# Tuning an antibody against a Saprospiraceae translation initiation factor

The surface this antibody Fv covers on a translation initiation factor from Saprospiraceae combines strands bearing basic and hydrophobic side chains, loops with exposed backbone, and a largely acidic stretch of helix.

Target: MAKKLNNLSDLSMAYSTHSHEPEVQDMMKNSNYSNQVVRVQLDSKLRGGKAVTKVLGLNLMEKELESLAKEFKQKCGVGGSSKEGIIIIQGDHVEKIIALLIAKGFKNTKRTGG

Starting design: VH: QVQLQESGPGLVKPSETLSLTCTVSGFSISEYYWHWVRQAPGKGLEWLGVIIADGTTNYNTPFTSRLTISVDTSKNQFSLKLSSVTAADTAVYYCARGSSSRPKHWGQGTLVTVSS VL: EIVLTQSPDFQSVTPKEKVTITCRASQSIDKYLHWYQQKPDQSPKLLIKHAKELQSGIPSRFSGSGSGTDFTLTINSLEAEDAATYYCQQSSSSPPTFGQGTKLEIK

Structure prediction before any mutation:
Amino acid sequence: MAKKLNNLSDLSMAYSTHSHEPEVQDMMKNSNYSNQVVRVQLDSKLRGGKAVTKVLGLNLMEKELESLAKEFKQKCGVGGSSKEGIIIIQGDHVEKIIALLIAKGFKNTKRTGG
Amino acid sequence: QVQLQESGPGLVKPSETLSLTCTVSGFSISEYYWHWVRQAPGKGLEWLGVIIADGTTNYNTPFTSRLTISVDTSKNQFSLKLSSVTAADTAVYYCARGSSSRPKHWGQGTLVTVSS
Amino acid sequence: EIVLTQSPDFQSVTPKEKVTITCRASQSIDKYLHWYQQKPDQSPKLLIKHAKELQSGIPSRFSGSGSGTDFTLTINSLEAEDAATYYCQQSSSSPPTFGQGTKLEIK
Repeated sequence: MAKKLNNLSDLSMAYSTHSHEPEVQDMMKNSNYSNQVVRVQLDSKLRGGKAVTKVLGLNLMEKELESLAKEFKQKCGVGGSSKEGIIIIQGDHVEKIIALLIAKGFKNTKRTGG
Repeated sequence: QVQLQESGPGLVKPSETLSLTCTVSGFSISEYYWHWVRQAPGKGLEWLGVIIADGTTNYNTPFTSRLTISVDTSKNQFSLKLSSVTAADTAVYYCARGSSSRPKHWGQGTLVTVSS
Repeated sequence: EIVLTQSPDFQSVTPKEKVTITCRASQSIDKYLHWYQQKPDQSPKLLIKHAKELQSGIPSRFSGSGSGTDFTLTINSLEAEDAATYYCQQSSSSPPTFGQGTKLEIK
């Protein structure tokens, strides 16, 4: 499961005797999130660039990634973006972003060196 | 500037496994998303799947039983294996870097022909 | 899965003309529509992402518009080097899918 994003939930169909959603979608979403190894790291630039917090390892469709980036910008009160699947937030917000990710179900989130 | 180069046999027999490697230069494969896309002669583009450095993949539904994408971070490479090939698998195969769902930087492609 | 239908399949055009290519999605994909150019014997090249965002190094004669289900790629003053096949691609829903392509030839 952790290695295939499109390995859909045959087991979820067994739980949904007469209903198809949203319970099935919530189960798959939580399982998919907890299997992702999300890395959060501070990227400090020695040539006078300002530090950024990078979030890597999110295996989400682009719409979800942009929504998550928007939430991080709002909660941290700073600018940021997503670029090629990496979320970039201005400043050092590693611990706050880890907490936000874990609260959203990305339980395999860790700080990495950067 | 990212550089991607596909390599592998150009001819594969029916029922065998098609195997390709993409070598990435100028960037670490441990960041970003790495895609395989193919194009049958005279046809359109078909997305096959994506992998990230921890081995997590997302495959296009018709290929889930035959397709394996893997990554070797020590060699800065990722690979494609497509089992039980037929003539319908004849195509130019491209590797690419991009977002999780949008290829952006493409290799030059390699033609793989499935023939007896 | 989301089907993208391009129109036209083929168009023969004269240099300096304005060219319009459309892409219709089978369901709403918001802004998550991208355009690629593929010249003969070359790999695809990303021109526009998110319906309207022109990529670095792409000539300003290319522009994109639309949202939801209806999208348009415009080439305002066609040049001979623009002879190519153009593909739309969506990233809203898994799996990502491409349109069937629109081939432009120069008269």

Antibody residues carry H: or L: for the heavy or light chain, target residues have no prefix, and numbering is sequential along each chain. Every structure here is a prediction, and the outcomes are computed from those structures rather than measured.

1. The first variant applies H:E31Y + H:N58Q + H:K104S to the starting design. In CDR-H1, H:E31 forms a salt bridge with K54 and rests against L56, while H:N58 has no steady partner and H:K104 grazes E84. The predicted effect is negative, and no reliable pose emerges. Losing the salt bridge may contribute, but the edits cannot be separated.

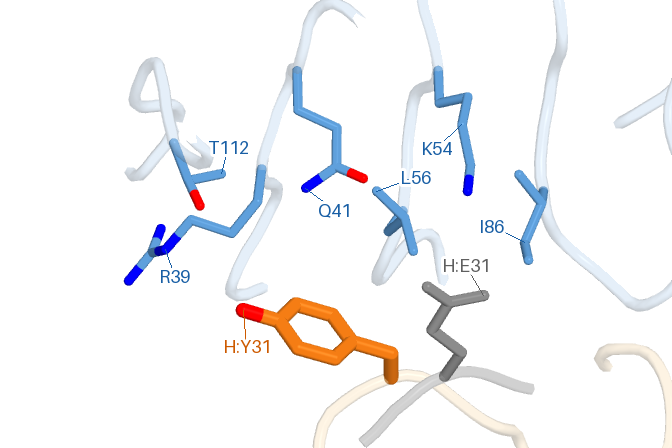
H:E31Y near R39, K54 and L56, with the old side chain gray, the new one orange and target residues blue. Each close-up shows one of several predicted models, with close polar atoms joined by dashes; only those that persist from model to model count as bonds in the text.

2. H:E31D shortens the same glutamate, the partner of K54 and L56, while keeping its charge. The predicted effect is neutral, so the starting design stays. Aspartate still meets L56 but pairs with R39, and H:Y32 loses contact with E84. One basic partner seems about as useful as the other.

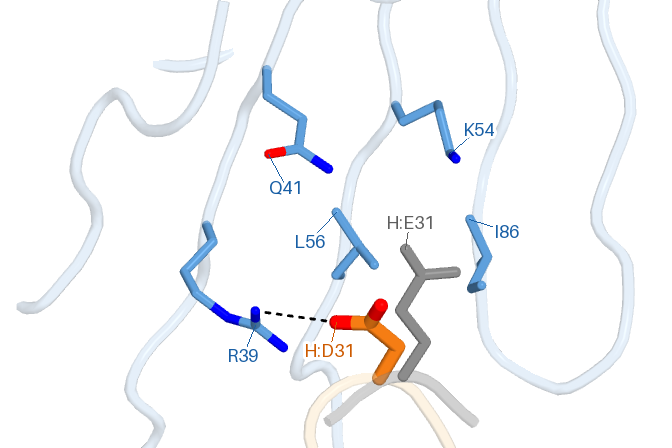
H:E31D with the target's R39, K54 and L56.

3. In CDR-H3, H:S99N enlarges a serine that lies against E84. This edit is neutral in its predicted effect and is not kept. Asparagine makes the same contact, suggesting room for a slightly larger uncharged side chain.

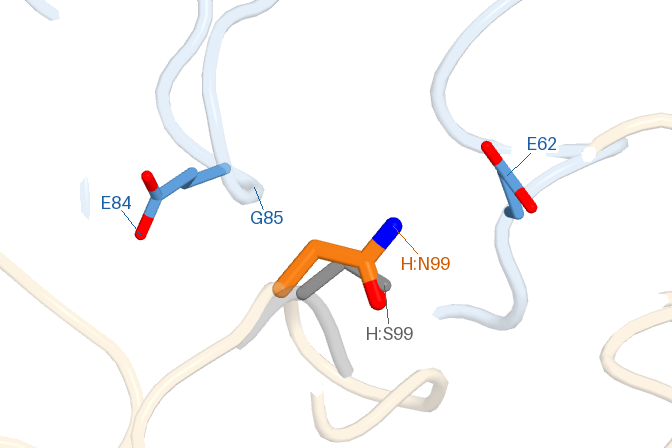
H:S99N beside E62, E84 and G85.

4. Next comes H:Y33Q + H:H105K + L:S94V. H:Y33 lies against L58, E84 and G85 and hydrogen-bonds to the backbone of L58 and G85; H:H105 brushes E84, and L:S94 contacts M61. Together they have a negative predicted effect. The complex cannot be modelled with confidence, leaving the responsible edit unclear.

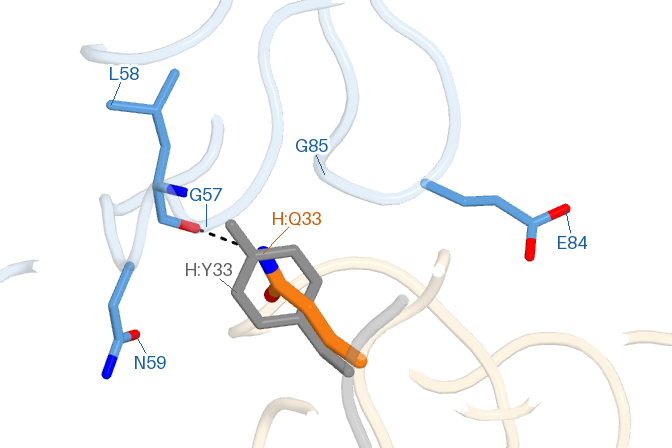
H:Y33Q among L58, E84 and G85.

5. H:Y33N alone replaces that CDR-H1 ring beside L58, E84 and G85 with a short amide. The predicted effect is positive, making this the best design so far. Asparagine hydrogen-bonds to the E84 backbone, and the pose shifts. H:Y32 leaves E84, but CDR-H2 engages further: H:I52 reaches N59, H:D54 meets G57, and the H:A53 backbone bonds to R39. The smaller residue probably lets this neighboring loop settle closer.

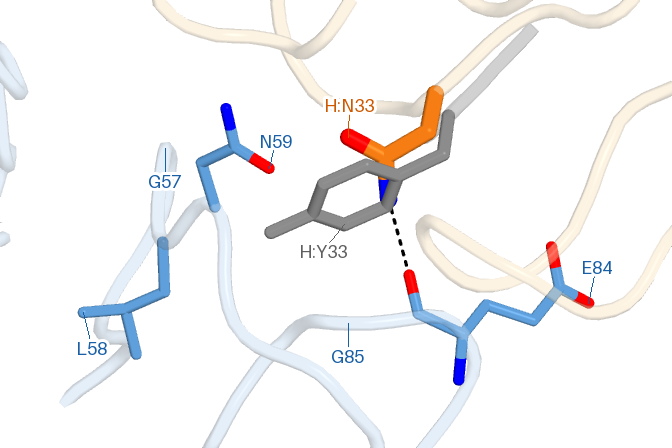
H:Y33N with G57, L58, N59, E84 and G85.

6. With H:Y33N carried forward, H:E31V + H:R102N + L:K31Q removes the charges that pair with K54, E62 and E66, respectively. The predicted effect is strongly negative, with no dependable pose. Neutral replacements cannot form salt bridges, and their combined loss is a likely cause.

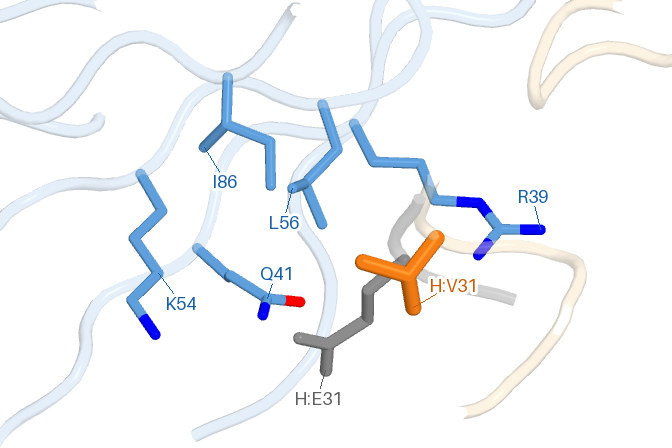
H:E31V near R39, K54 and L56.

7. H:S30D puts an acid at a CDR-H1 position whose backbone hydrogen-bonds to R39. With a neutral predicted effect, it is left behind. The backbone bond survives and aspartate adds a salt bridge to R39. The cost of pulling water away from both charges may cancel the benefit.

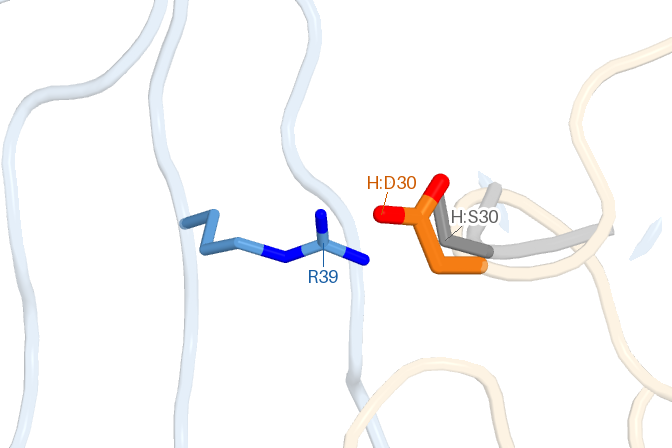
H:S30D and the target's R39.

8. H:A53M + H:R97S + L:Y32F spans both chains. H:A53 bonds through its backbone to R39, H:R97 pairs with E84, and L:Y32 lies along E62, K63 and E66, hydrogen-bonding to the last. A large negative predicted effect follows, and the placement becomes uncertain. Possible causes include crowding by methionine, the missing arginine charge and the missing tyrosine hydroxyl.

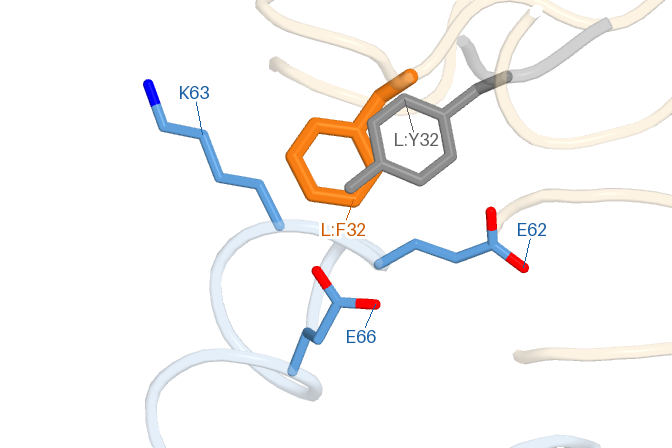
L:Y32F beside E62, K63 and E66.

9. H:I52L + L:H34W + L:H50E alters an isoleucine resting on G57 and N59, a histidine that skims E62, and a CDR-L2 histidine that hydrogen-bonds to E62. Here the predicted effect is sharply negative. No trustworthy pose is available, though glutamate could repel the acidic helix and either of the other edits could spoil the fit.

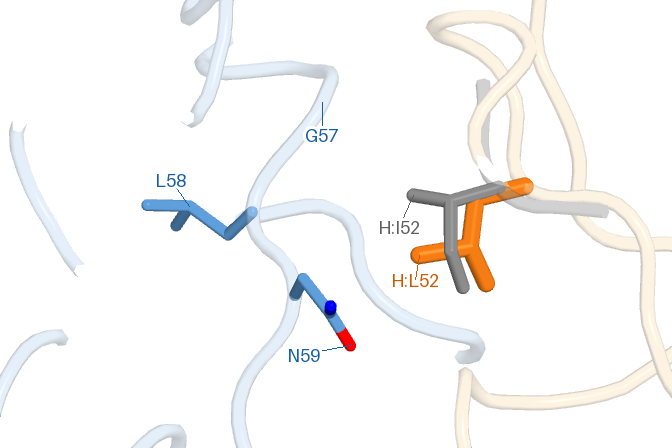
H:I52L alongside G57, L58 and N59.

10. In CDR-L3, L:S93R replaces a serine that only brushes M61. Its predicted effect is negative. Arginine makes equally faint contact with M61, so the contacts do not explain the drop.

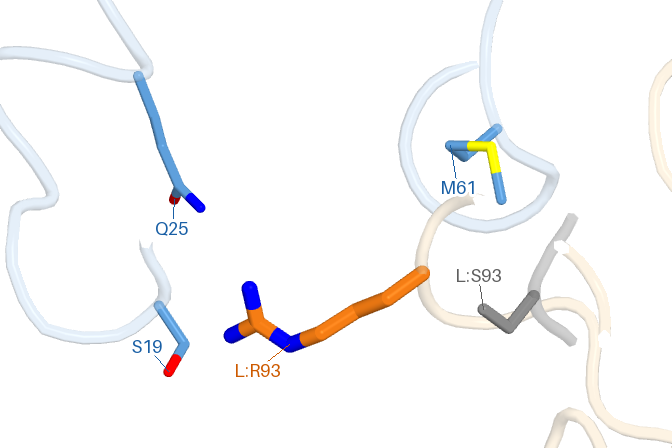
L:S93R with the target's S19, Q25 and M61.

11. H:S101D + H:K104H + L:S91N edits CDR-H3 and CDR-L3. H:S101 sits against M61, H:K104 hardly reaches E84, and L:S91 touches and hydrogen-bonds to E62. The predicted effect is strongly positive, and this becomes the best design so far. H:D101 keeps the M61 contact and bonds to the E62 backbone, despite the like charge nearby. H:H104 hydrogen-bonds to E84, and L:N91 retains a bond to E62. Around them, the L:S92 backbone gains a bond to K63, H:S99 trades its E62 hydrogen bond for packing, and L:Y32 loses its packing against E62 and E66. Better-placed hydrogen bonds plausibly explain the gain, although no single edit can take the credit.

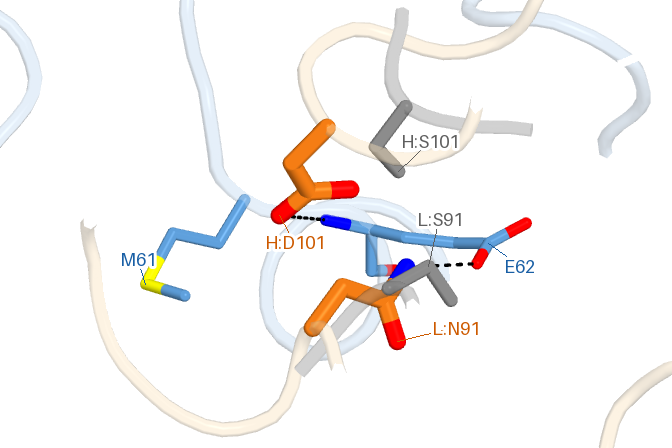
H:S101D and L:S91N around M61 and E62.

12. On that new background, H:S99K places a lysine where serine nestles against E62 and E84. The variant has a strongly negative predicted effect and no convincing pose. Although the charges look complementary, lysine may be too long for this space, which would fit the earlier tolerance of asparagine.

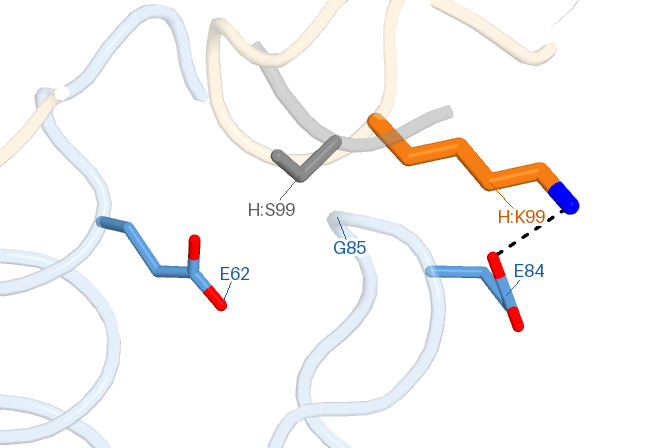
H:S99K near E62, E84 and G85.

13. H:S100D changes the next serine, which hydrogen-bonds to the L60 backbone. The predicted effect is negative by a wide margin, and the pose is unresolved. Serine can donate a hydrogen bond to a backbone carbonyl, whereas charged aspartate cannot. The acid may also be unwelcome near E62 and E84.

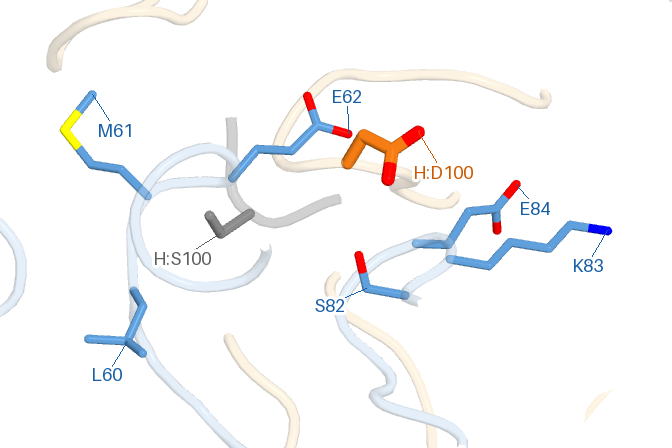
H:S100D laid onto the earlier design's pose, with L60, E62 and E84.

14. In H:Y32R + L:Y32V + L:S92T, the heavy-chain tyrosine being replaced covers I86, the light-chain tyrosine contacts K63 and bonds to E66, and the serine's backbone bonds to K63. Their joint predicted effect is strongly negative. The antibody has no secure placement, perhaps because both aromatic surfaces are gone.

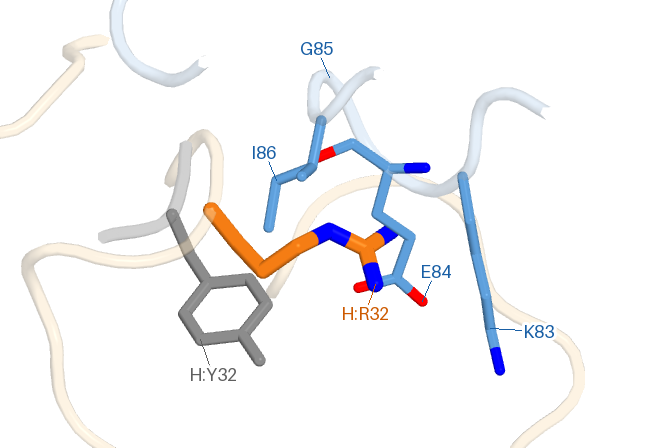
H:Y32R overlaid on the earlier design's pose, near E84 and I86.

15. H:N33E + H:R102D + L:Y32R changes charges across the interface. H:N33 by now only skims E84 and G85, H:R102 forms a salt bridge with E62, and L:Y32 engages K63 and E66. The result is a large negative predicted effect, without a reliable pose. The new acids would face E84 and E62, making repulsion a reasonable suspect.

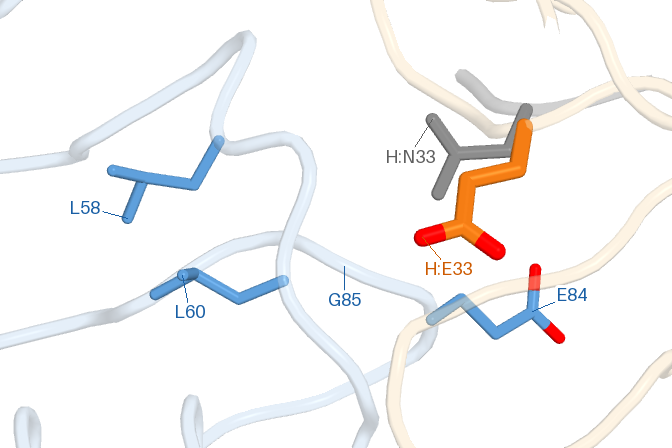
H:N33E placed on the earlier design's pose, with L58, E84 and G85.

16. H:N33Q + H:S99R + L:H50K lengthens the asparagine grazing E84 and G85, the serine against E62 and E84, and the histidine bonded to E62 and E66. For this combination the predicted effect is strongly negative, and no clear pose emerges. Longer side chains may disrupt a close polar fit even where their charges suit the target.

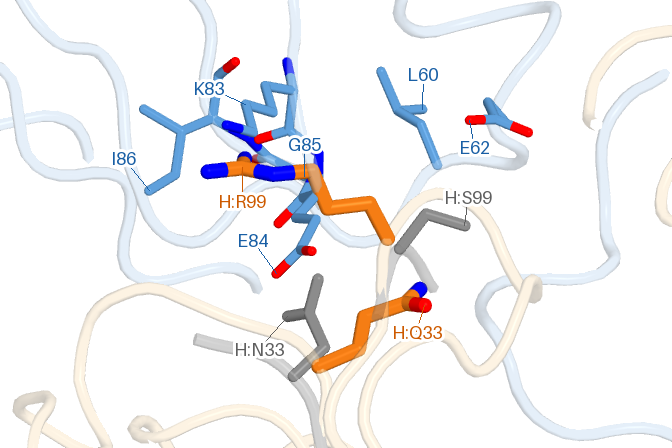
H:S99R and H:N33Q superimposed on the earlier design's pose, with E62, E84 and G85.

The best design overall is variant 11, carrying H:Y33N + H:S101D + H:K104H + L:S91N. Relative to the start, the predicted effect is strongly positive, and the interface is modelled with confidence.

Final design: VH: QVQLQESGPGLVKPSETLSLTCTVSGFSISEYNWHWVRQAPGKGLEWLGVIIADGTTNYNTPFTSRLTISVDTSKNQFSLKLSSVTAADTAVYYCARGSSDRPHHWGQGTLVTVSS VL: EIVLTQSPDFQSVTPKEKVTITCRASQSIDKYLHWYQQKPDQSPKLLIKHAKELQSGIPSRFSGSGSGTDFTLTINSLEAEDAATYYCQQNSSSPPTFGQGTKLEIK

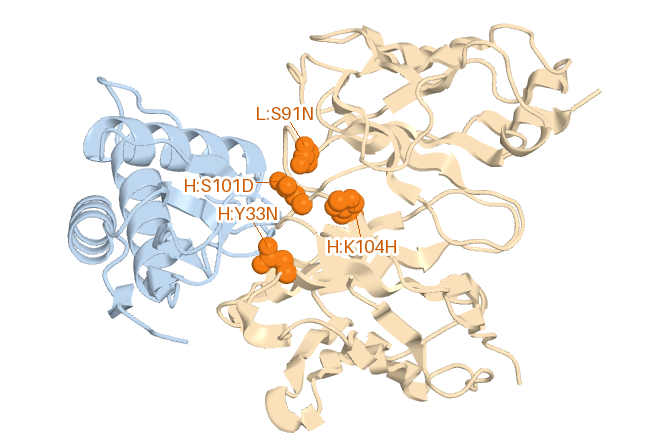
The final complex, with the target pale blue, the antibody pale orange and side chains that differ from the start as orange spheres.

The predictions favor a binder that surrounds the target's acids with well-placed polar partners. E84 takes a salt bridge from H:R97 and hydrogen bonds from H:H104 and H:H105. E62 pairs with H:R102 and bonds to L:H50 and L:N91, while E66 meets L:K31, L:Y32 and L:H50. Aspartate at H:101, histidine at H:104 and asparagine at L:91 are favored as a set.

Against the target's loops, the predictions favor compact side chains: asparagine over tyrosine at H:33, a small neutral residue at H:99, and serine at H:100. Nearby, H:I52 lies against G57 and N59, and on the strands H:Y32 covers I86 while antibody backbone bonds to R39. Either acid appears acceptable at H:31.

The single edits to avoid are lysine at H:99, aspartate at H:100 and arginine at L:93. Combinations that strip out the salt bridges or both position-32 tyrosines also fare poorly. On this surface, an opposite charge alone does not improve predicted binding, and side-chain length and hydrogen-bond geometry seem to matter at least as much.